A protein surface that mixes greasy and charged side chains poses a double problem: a binder must cover the nonpolar groups without leaving nearby charges buried and unpaired. The site considered here, on a CBS domain-containing protein from Bacteroidota, was such a surface, built from short helices and loops.

Target sequence: MTHQKDKTVLTLLKIDNLIETDFLPVRPEMNLQMMVDTVARSHRNLFPVVDDKGMLLGVVLLDDIRNIMFRSDLYPKMHVRTFMSRPPAVIEKEQKMDEVMKAFDRTNAWNLPVVENGRYIGFVSKSKIFNSYRRVLKHYCDD

The binder was a nanobody, with residues numbered sequentially along the chain.

Starting sequence: DVQLQASGGGSVQAGGSLRLSCVASQNIIEYALSGWYRQVPGSQRERVALIVAGYTNYAGSVEGRFTISRDNAKNSIYLQMNNLKPEDSAVYYCRAMYGNSYWGQGTQVTVSS

This is the structural model for those sequences.
Amino acid sequence: MTHQKDKTVLTLLKIDNLIETDFLPVRPEMNLQMMVDTVARSHRNLFPVVDDKGMLLGVVLLDDIRNIMFRSDLYPKMHVRTFMSRPPAVIEKEQKMDEVMKAFDRTNAWNLPVVENGRYIGFVSKSKIFNSYRRVLKHYCDD
Amino acid sequence: DVQLQASGGGSVQAGGSLRLSCVASQNIIEYALSGWYRQVPGSQRERVALIVAGYTNYAGSVEGRFTISRDNAKNSIYLQMNNLKPEDSAVYYCRAMYGNSYWGQGTQVTVSS
Repeated sequence: MTHQKDKTVLTLLKIDNLIETDFLPVRPEMNLQMMVDTVARSHRNLFPVVDDKGMLLGVVLLDDIRNIMFRSDLYPKMHVRTFMSRPPAVIEKEQKMDEVMKAFDRTNAWNLPVVENGRYIGFVSKSKIFNSYRRVLKHYCDD
Repeated sequence: DVQLQASGGGSVQAGGSLRLSCVASQNIIEYALSGWYRQVPGSQRERVALIVAGYTNYAGSVEGRFTISRDNAKNSIYLQMNNLKPEDSAVYYCRAMYGNSYWGQGTQVTVSS
């Protein structure tokens, strides 16, 4: 059955193998100068905001600061806590893959943060999940 | 849990003026990174104006015609739109960022030739 095959494929996917950890964390008290310096060191357009215990507080989207990030008069005046936002959903490390897929569908997000009891772990991407699902499904179907 | 209420849209002849208002349900406007955006059906929402900490920024297409401002006592931001053109017709949305991103429900602006 196609439905049973899909459930079996999803139970083979481990979220640990899909977690990306190359996003650079920032703190809510960092000013815009520090935020811009962090952007310069990253390949990503998305930055997790964490507290001193590593708990996820929000995210910064590069698009939300693009128009202010070269205004040096704002550098000491603005802080991450002002321009951060809540992610549209948060993934738990042990969450089942079908629930993760539903979260992507609900939010239309491309990346969602992963936490363990509130502690930031990394992000998962929709494209990485779909590529892993397609690869596993191809293995079953080629038999 | 901040709600933004946008108002002030309507119909006007080309060359006319409108003033949009946006009221936040909580006292955040003094500290927020706030702005006005607009969207025409079939297109992406575009930023029109931004205000934070005394800094303002405008899209090139509206610079010199539109003025963003705020009133901290009324917890409000405004968009004064002068010399309106048919291409300014859109739904206008206010936004305020302060620990999260909050959006107003939108207000229609229609400019006739």

All structures and binding outcomes below were computed, and none was measured.

## Mutant 1: L33M

Leu33, in the binder's CDR1, rested against target Met78. Compared with the starting design, the L33M mutant had superior predicted binding. Met33 reached target Ile68 and Phe83 as well as Met78, probably because its longer, unbranched chain could follow the contours of this nonpolar patch. The edit was kept.

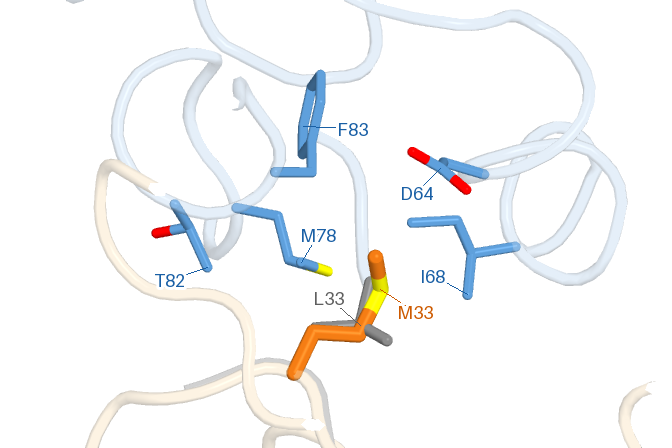
L33M near target Ile68, Met78 and Phe83, with the old side chain gray, the new one orange and target residues blue. Dashes in these pictures mark polar contacts in a single prediction; the text follows the consensus of the predictions, so the two can differ.

## Mutant 2: A53V/G54D/G99L

In CDR2, Ala53 grazed target Leu74 and Gly54 had no lasting contact; in CDR3, Gly99 made a backbone hydrogen bond with target Arg81. A53V/G54D/G99L was predicted to be a stronger binder than the best design so far.

Val53 brushed target Lys77 and Met78, while Asp54 formed a salt bridge with Lys77 despite the like charge of target Asp73 nearby. Leu99 retained the backbone bond and, together with binder Tyr98, now lay against Arg81. Charge pairing and added packing could both have helped, but their shares were not separable. All three edits were carried forward.

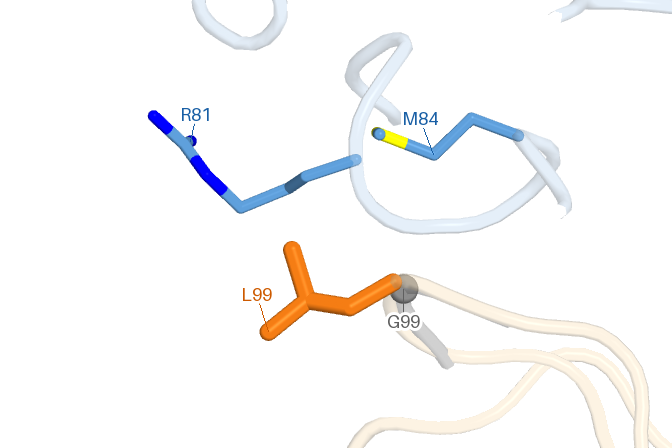
G99L beside target Arg81 and Met84.

## Mutant 3: V53L/R95M/Y98D

Val53 lightly touched target Lys77 and Met78, Arg95 of CDR3 paired with target Asp64, and Tyr98 leaned on target Arg81. In the model, V53L/R95M/Y98D appeared to impair binding severely and was discarded. No reliable pose emerged. Losing the salt bridge or the aromatic packing could have been responsible.

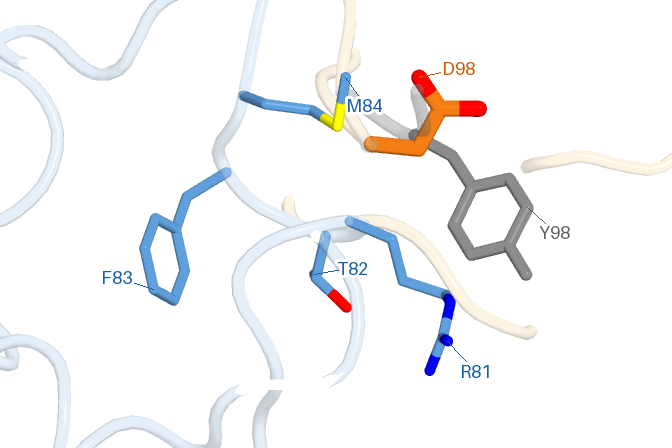
Y98D, laid onto the earlier design's pose, with target Arg81, Thr82, Phe83 and Met84.

## Mutant 4: N100W

Asn100 of CDR3 lay against target Arg86 and hydrogen-bonded to its backbone. Following N100W, predicted binding was greatly reduced, and the edit was dropped. The binder could not be placed with confidence, suggesting that a bulky indole was a poor substitute for the small amide and its hydrogen bond.

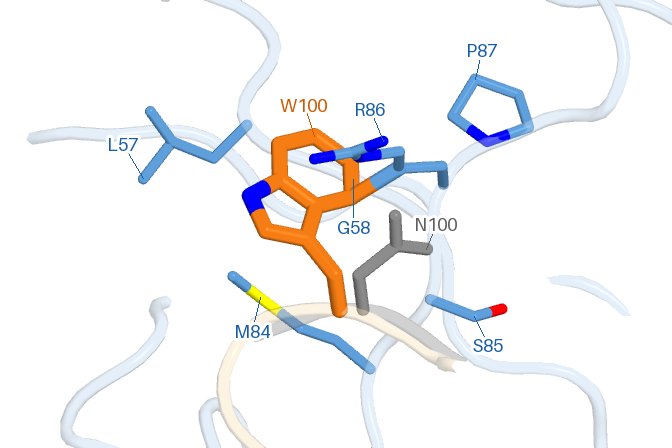
N100W with target Met84, Ser85, Arg86 and Pro87.

## Mutant 5: Y102E

Tyr102, at the end of CDR3, only skimmed target Arg86. The binder carrying Y102E underperformed the best design so far in predicted binding and was set aside. Although opposite in charge to Arg86, Glu102 found no steady partner. So slight a change in contacts did not readily explain the loss.

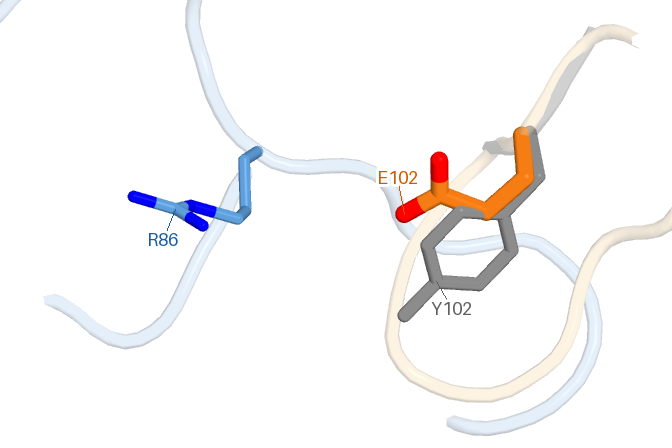
Y102E near target Arg86.

## Mutant 6: V52L/Y55F/L99G

In CDR2, Val52 touched target Met78, while Tyr55 nestled among target Ile68, Arg71 and Leu74 and hydrogen-bonded to the backbone of Asn67. Leu99 packed and bonded with target Arg81. Set against the best design so far, V52L/Y55F/L99G was far inferior in computed binding and was rejected. With no dependable pose, crowding at position 52 and lost packing at 99 were only possibilities.

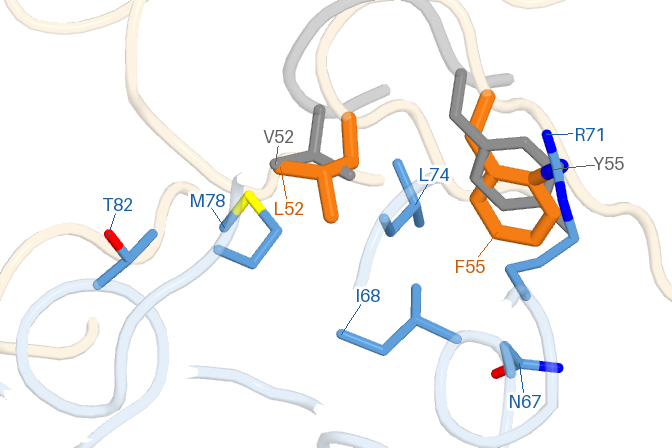
Y55F and V52L with target Asn67, Ile68, Arg71, Leu74, Met78 and Thr82.

## Mutant 7: M33L/Y55F/N100S

Met33 now contacted target Ile68 and Phe83, and Tyr55 and Asn100 bonded to the target backbone at Asn67 and Arg86, respectively. M33L/Y55F/N100S was predicted to be a much weaker binder and was not kept. Its placement was uncertain. It undid the earlier gain at position 33 and altered two hydrogen-bonding groups, so no single cause could be assigned.

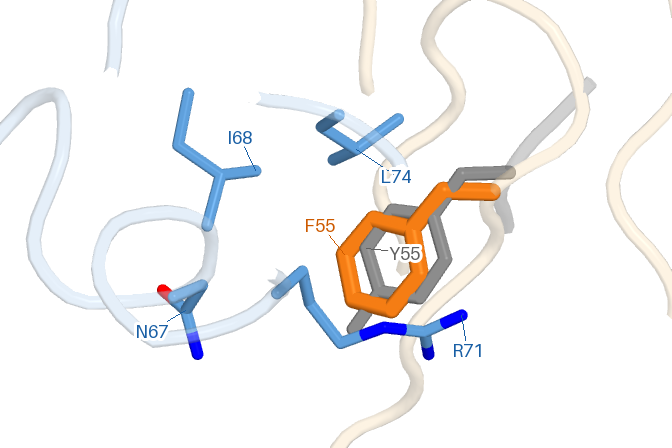
Y55F among target Asn67, Ile68, Arg71 and Leu74.

## Mutant 8: N57L

Asn57 of CDR2 touched and hydrogen-bonded to target Asn67. N57L appeared to have little effect on modelled binding, so Asn57 stayed. Leu57 preserved the packing without the hydrogen bond, and the binder also lost the Asp54 salt bridge and Tyr55's bond to the target backbone. These polar links perhaps contributed little on balance, as is common where water competes for them.

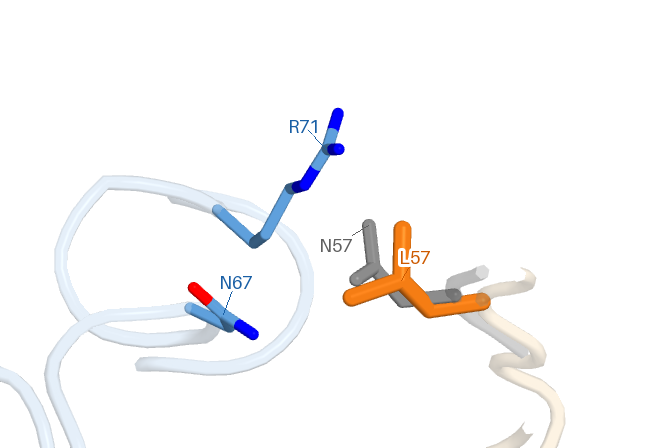
N57L beside target Asn67 and Arg71.

## Mutant 9: L50Y/R95Y/L99W

Leu50 of CDR2 grazed target Ile68, Arg95 paired with target Asp64, and Leu99 lay along target Arg81. After L50Y/R95Y/L99W, predicted binding fell sharply, and the mutant was abandoned. No convincing complex was obtained. Three large rings may have overfilled the interface, and the salt bridge was again removed.

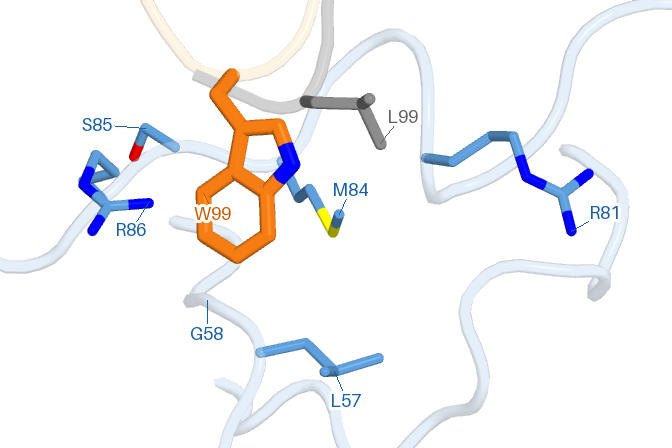
L99W with target Arg81, Met84, Ser85 and Arg86.

## Mutant 10: Y55H/Y98F/Y102L

These three binder tyrosines met the target at the Asn67–Leu74 stretch, at Arg81 and, marginally, at Arg86. The binder with Y55H/Y98F/Y102L fell far short of the best design so far in predicted binding and was discarded. It lacked a trustworthy pose. The smaller, more polar histidine may have covered Ile68 and Leu74 poorly, though the other edits could also have mattered.

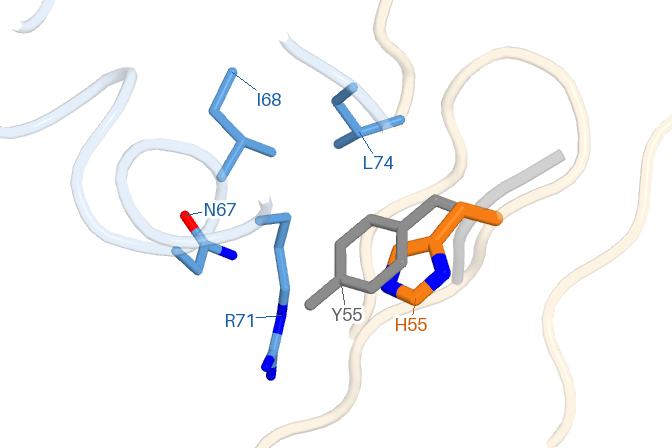
Y55H, laid onto the earlier design's pose, with target Asn67, Ile68, Arg71 and Leu74.

## Mutant 11: N100Y

Asn100 provided packing and a hydrogen bond to the backbone at target Arg86. Against the best design so far, N100Y proved far inferior in predicted binding and was dropped. As with tryptophan, no pose was credible, reinforcing the inference that a ring could not stand in for this amide.

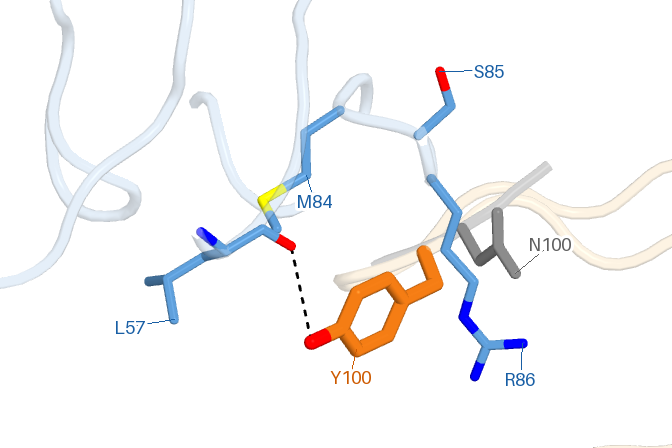
N100Y with target Met84, Ser85 and Arg86.

## Mutant 12: D54I

Asp54 paired with target Lys77 and sat close to target Asp73. The D54I mutant was computed to be a far weaker binder and was rejected. No reliable pose remained. The salt bridge alone seemed an insufficient explanation, since mutant 8 had lost it without evident cost. A branched, nonpolar residue may have suited neither the charged surroundings nor a turn that originally held glycine.

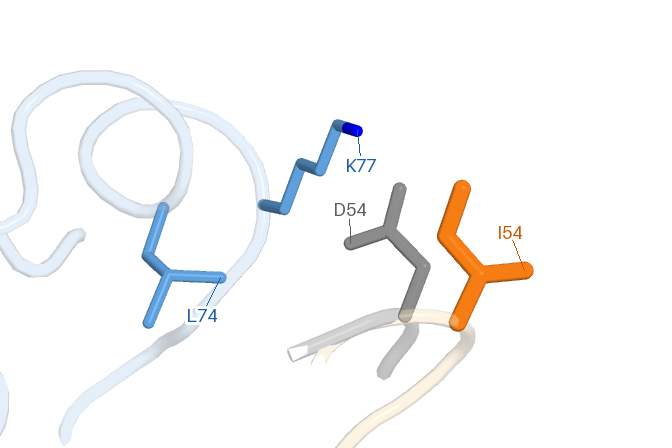
D54I near target Leu74 and Lys77.

## Mutant 13: S101D

Ser101 of CDR3 made glancing contact with target Met84 and Ser85. S101D appeared to impair predicted binding greatly and was not retained. Yet Asp101 pressed against Ser85 and hydrogen-bonded to the backbone of target Arg86, and binder Val53 gained contact with target Leu74. These contacts did not explain the result, although stripping water from a carboxylate may have been costly.

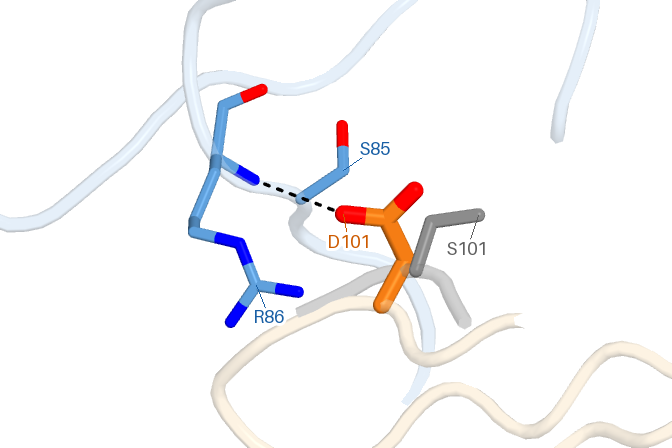
S101D beside target Ser85 and Arg86.

## Mutant 14: Y55F

Tyr55 used its ring against target Ile68, Arg71 and Leu74 and its hydroxyl against the backbone of Asn67. Following Y55F alone, predicted binding was essentially unaltered, and tyrosine was retained. Phe55 kept all the packing while losing the hydrogen bond, so the ring seemed to be the useful part. The losses in mutants 6 and 7 therefore probably required their other edits.

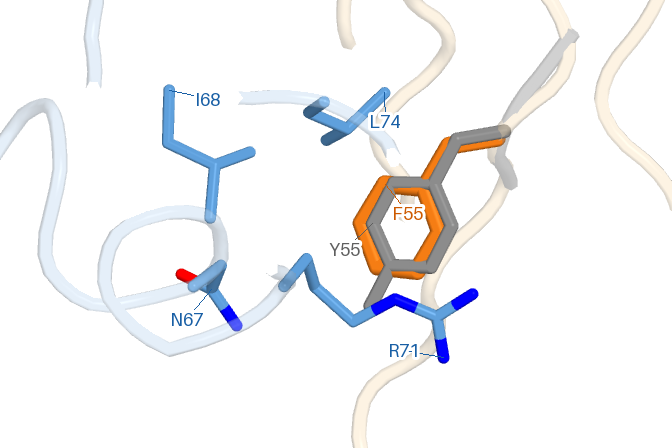
Y55F with target Asn67, Ile68, Arg71 and Leu74.

## Mutant 15: L50E/V53I/Y102F

Leu50, Val53 and Tyr102 made only light contacts, with target Ile68, Lys77 and Met78, and Arg86, respectively. The binder bearing L50E/V53I/Y102F underperformed the best design so far in modelled binding and was set aside.

Glu50 hydrogen-bonded to target Asn67, Ile53 settled against Lys77, and Phe102 had no steady contact. Binder Asp54 no longer lay close to Asp73, but Met33 lost Phe83 and framework Arg47 lost its hydrogen bond to Asn67. The new contacts may thus have come at the expense of more useful ones.

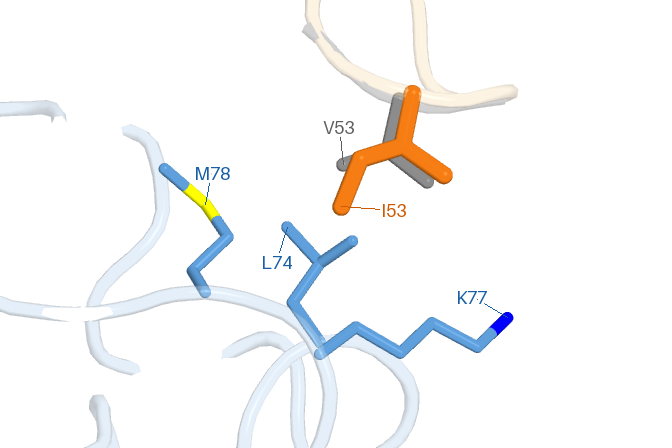
V53I near target Leu74, Lys77 and Met78.

## Mutant 16: Y55D/N57D/Y98S

Tyr55 covered target Ile68, Arg71 and Leu74, Asn57 bonded to target Asn67, and Tyr98 rested on target Arg81. Relative to the best design so far, Y55D/N57D/Y98S was far inferior in predicted binding and was discarded. The model gave no secure pose. Removing two packing rings while adding negative charge near target Asp73 was a plausible cause.

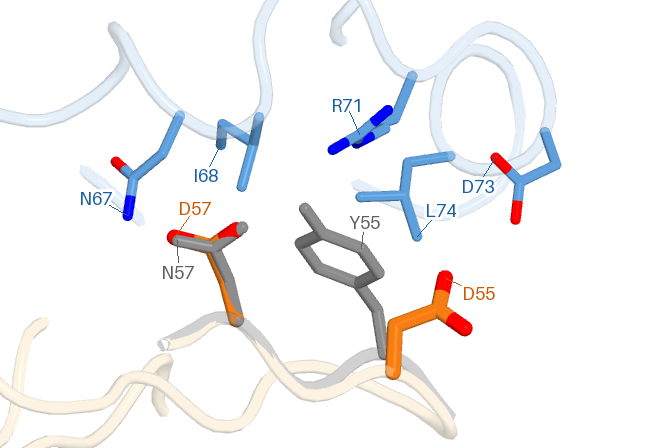
Y55D and N57D, laid onto the earlier design's pose, with target Asn67, Ile68, Arg71, Asp73 and Leu74.

## Mutant 17: N100E

Asn100 met target Arg86 through packing and a hydrogen bond to its backbone. N100E was predicted to be a weaker binder than the best design so far and was not adopted. Glu100 kept the packing and formed a salt bridge with Arg86, but lost the backbone bond. The charge pair apparently could not replace the amide's fit.

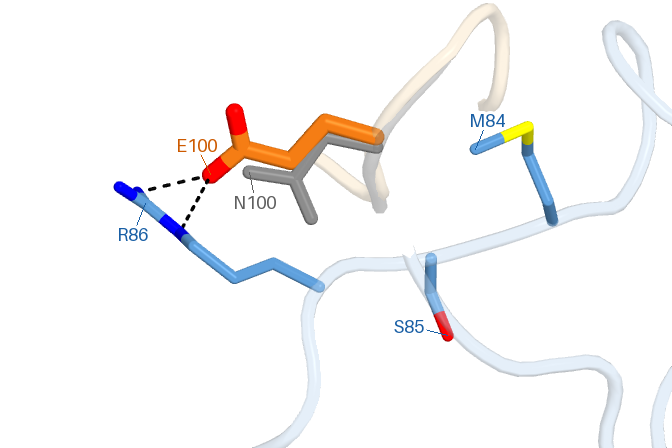
N100E with target Met84, Ser85 and Arg86.

## What the target wants from a binder

The best design overall was mutant 2, carrying L33M/A53V/G54D/G99L. Its interface was modelled with confidence, and its predicted binding was far better than that of the starting design.

Final sequence: DVQLQASGGGSVQAGGSLRLSCVASQNIIEYAMSGWYRQVPGSQRERVALIVVDYTNYAGSVEGRFTISRDNAKNSIYLQMNNLKPEDSAVYYCRAMYLNSYWGQGTQVTVSS

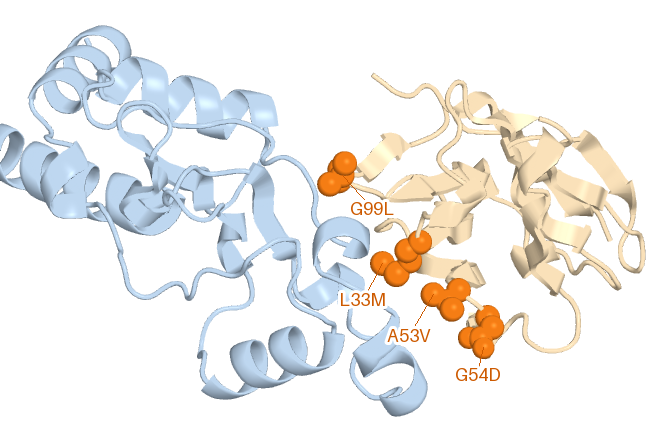
The final complex, with the target pale blue, the binder pale orange and side chains that differ from the start as orange spheres.

The predictions favored nonpolar cover for target Ile68, Leu74, Met78 and Phe83: flexible methionine at binder position 33 and a tyrosine or phenylalanine ring at 55, supported by Val52 and Met97. Binder Tyr98 and Leu99 packed along target Arg81, and Arg95 paired with target Asp64, although none of these was tested alone. Aspartate was preferred to isoleucine at 54, beside target Lys77. At target Arg86, which also formed a salt bridge with binder Asp1, the small amide of Asn100 was preferred to every replacement tried.

The predictions tolerated leucine at binder position 57, but argued against aromatic rings at 100 and acidic residues at 100, 101 or 102, even with an arginine close by. On this surface, an added hydrogen bond or salt bridge did not by itself signal better predicted binding.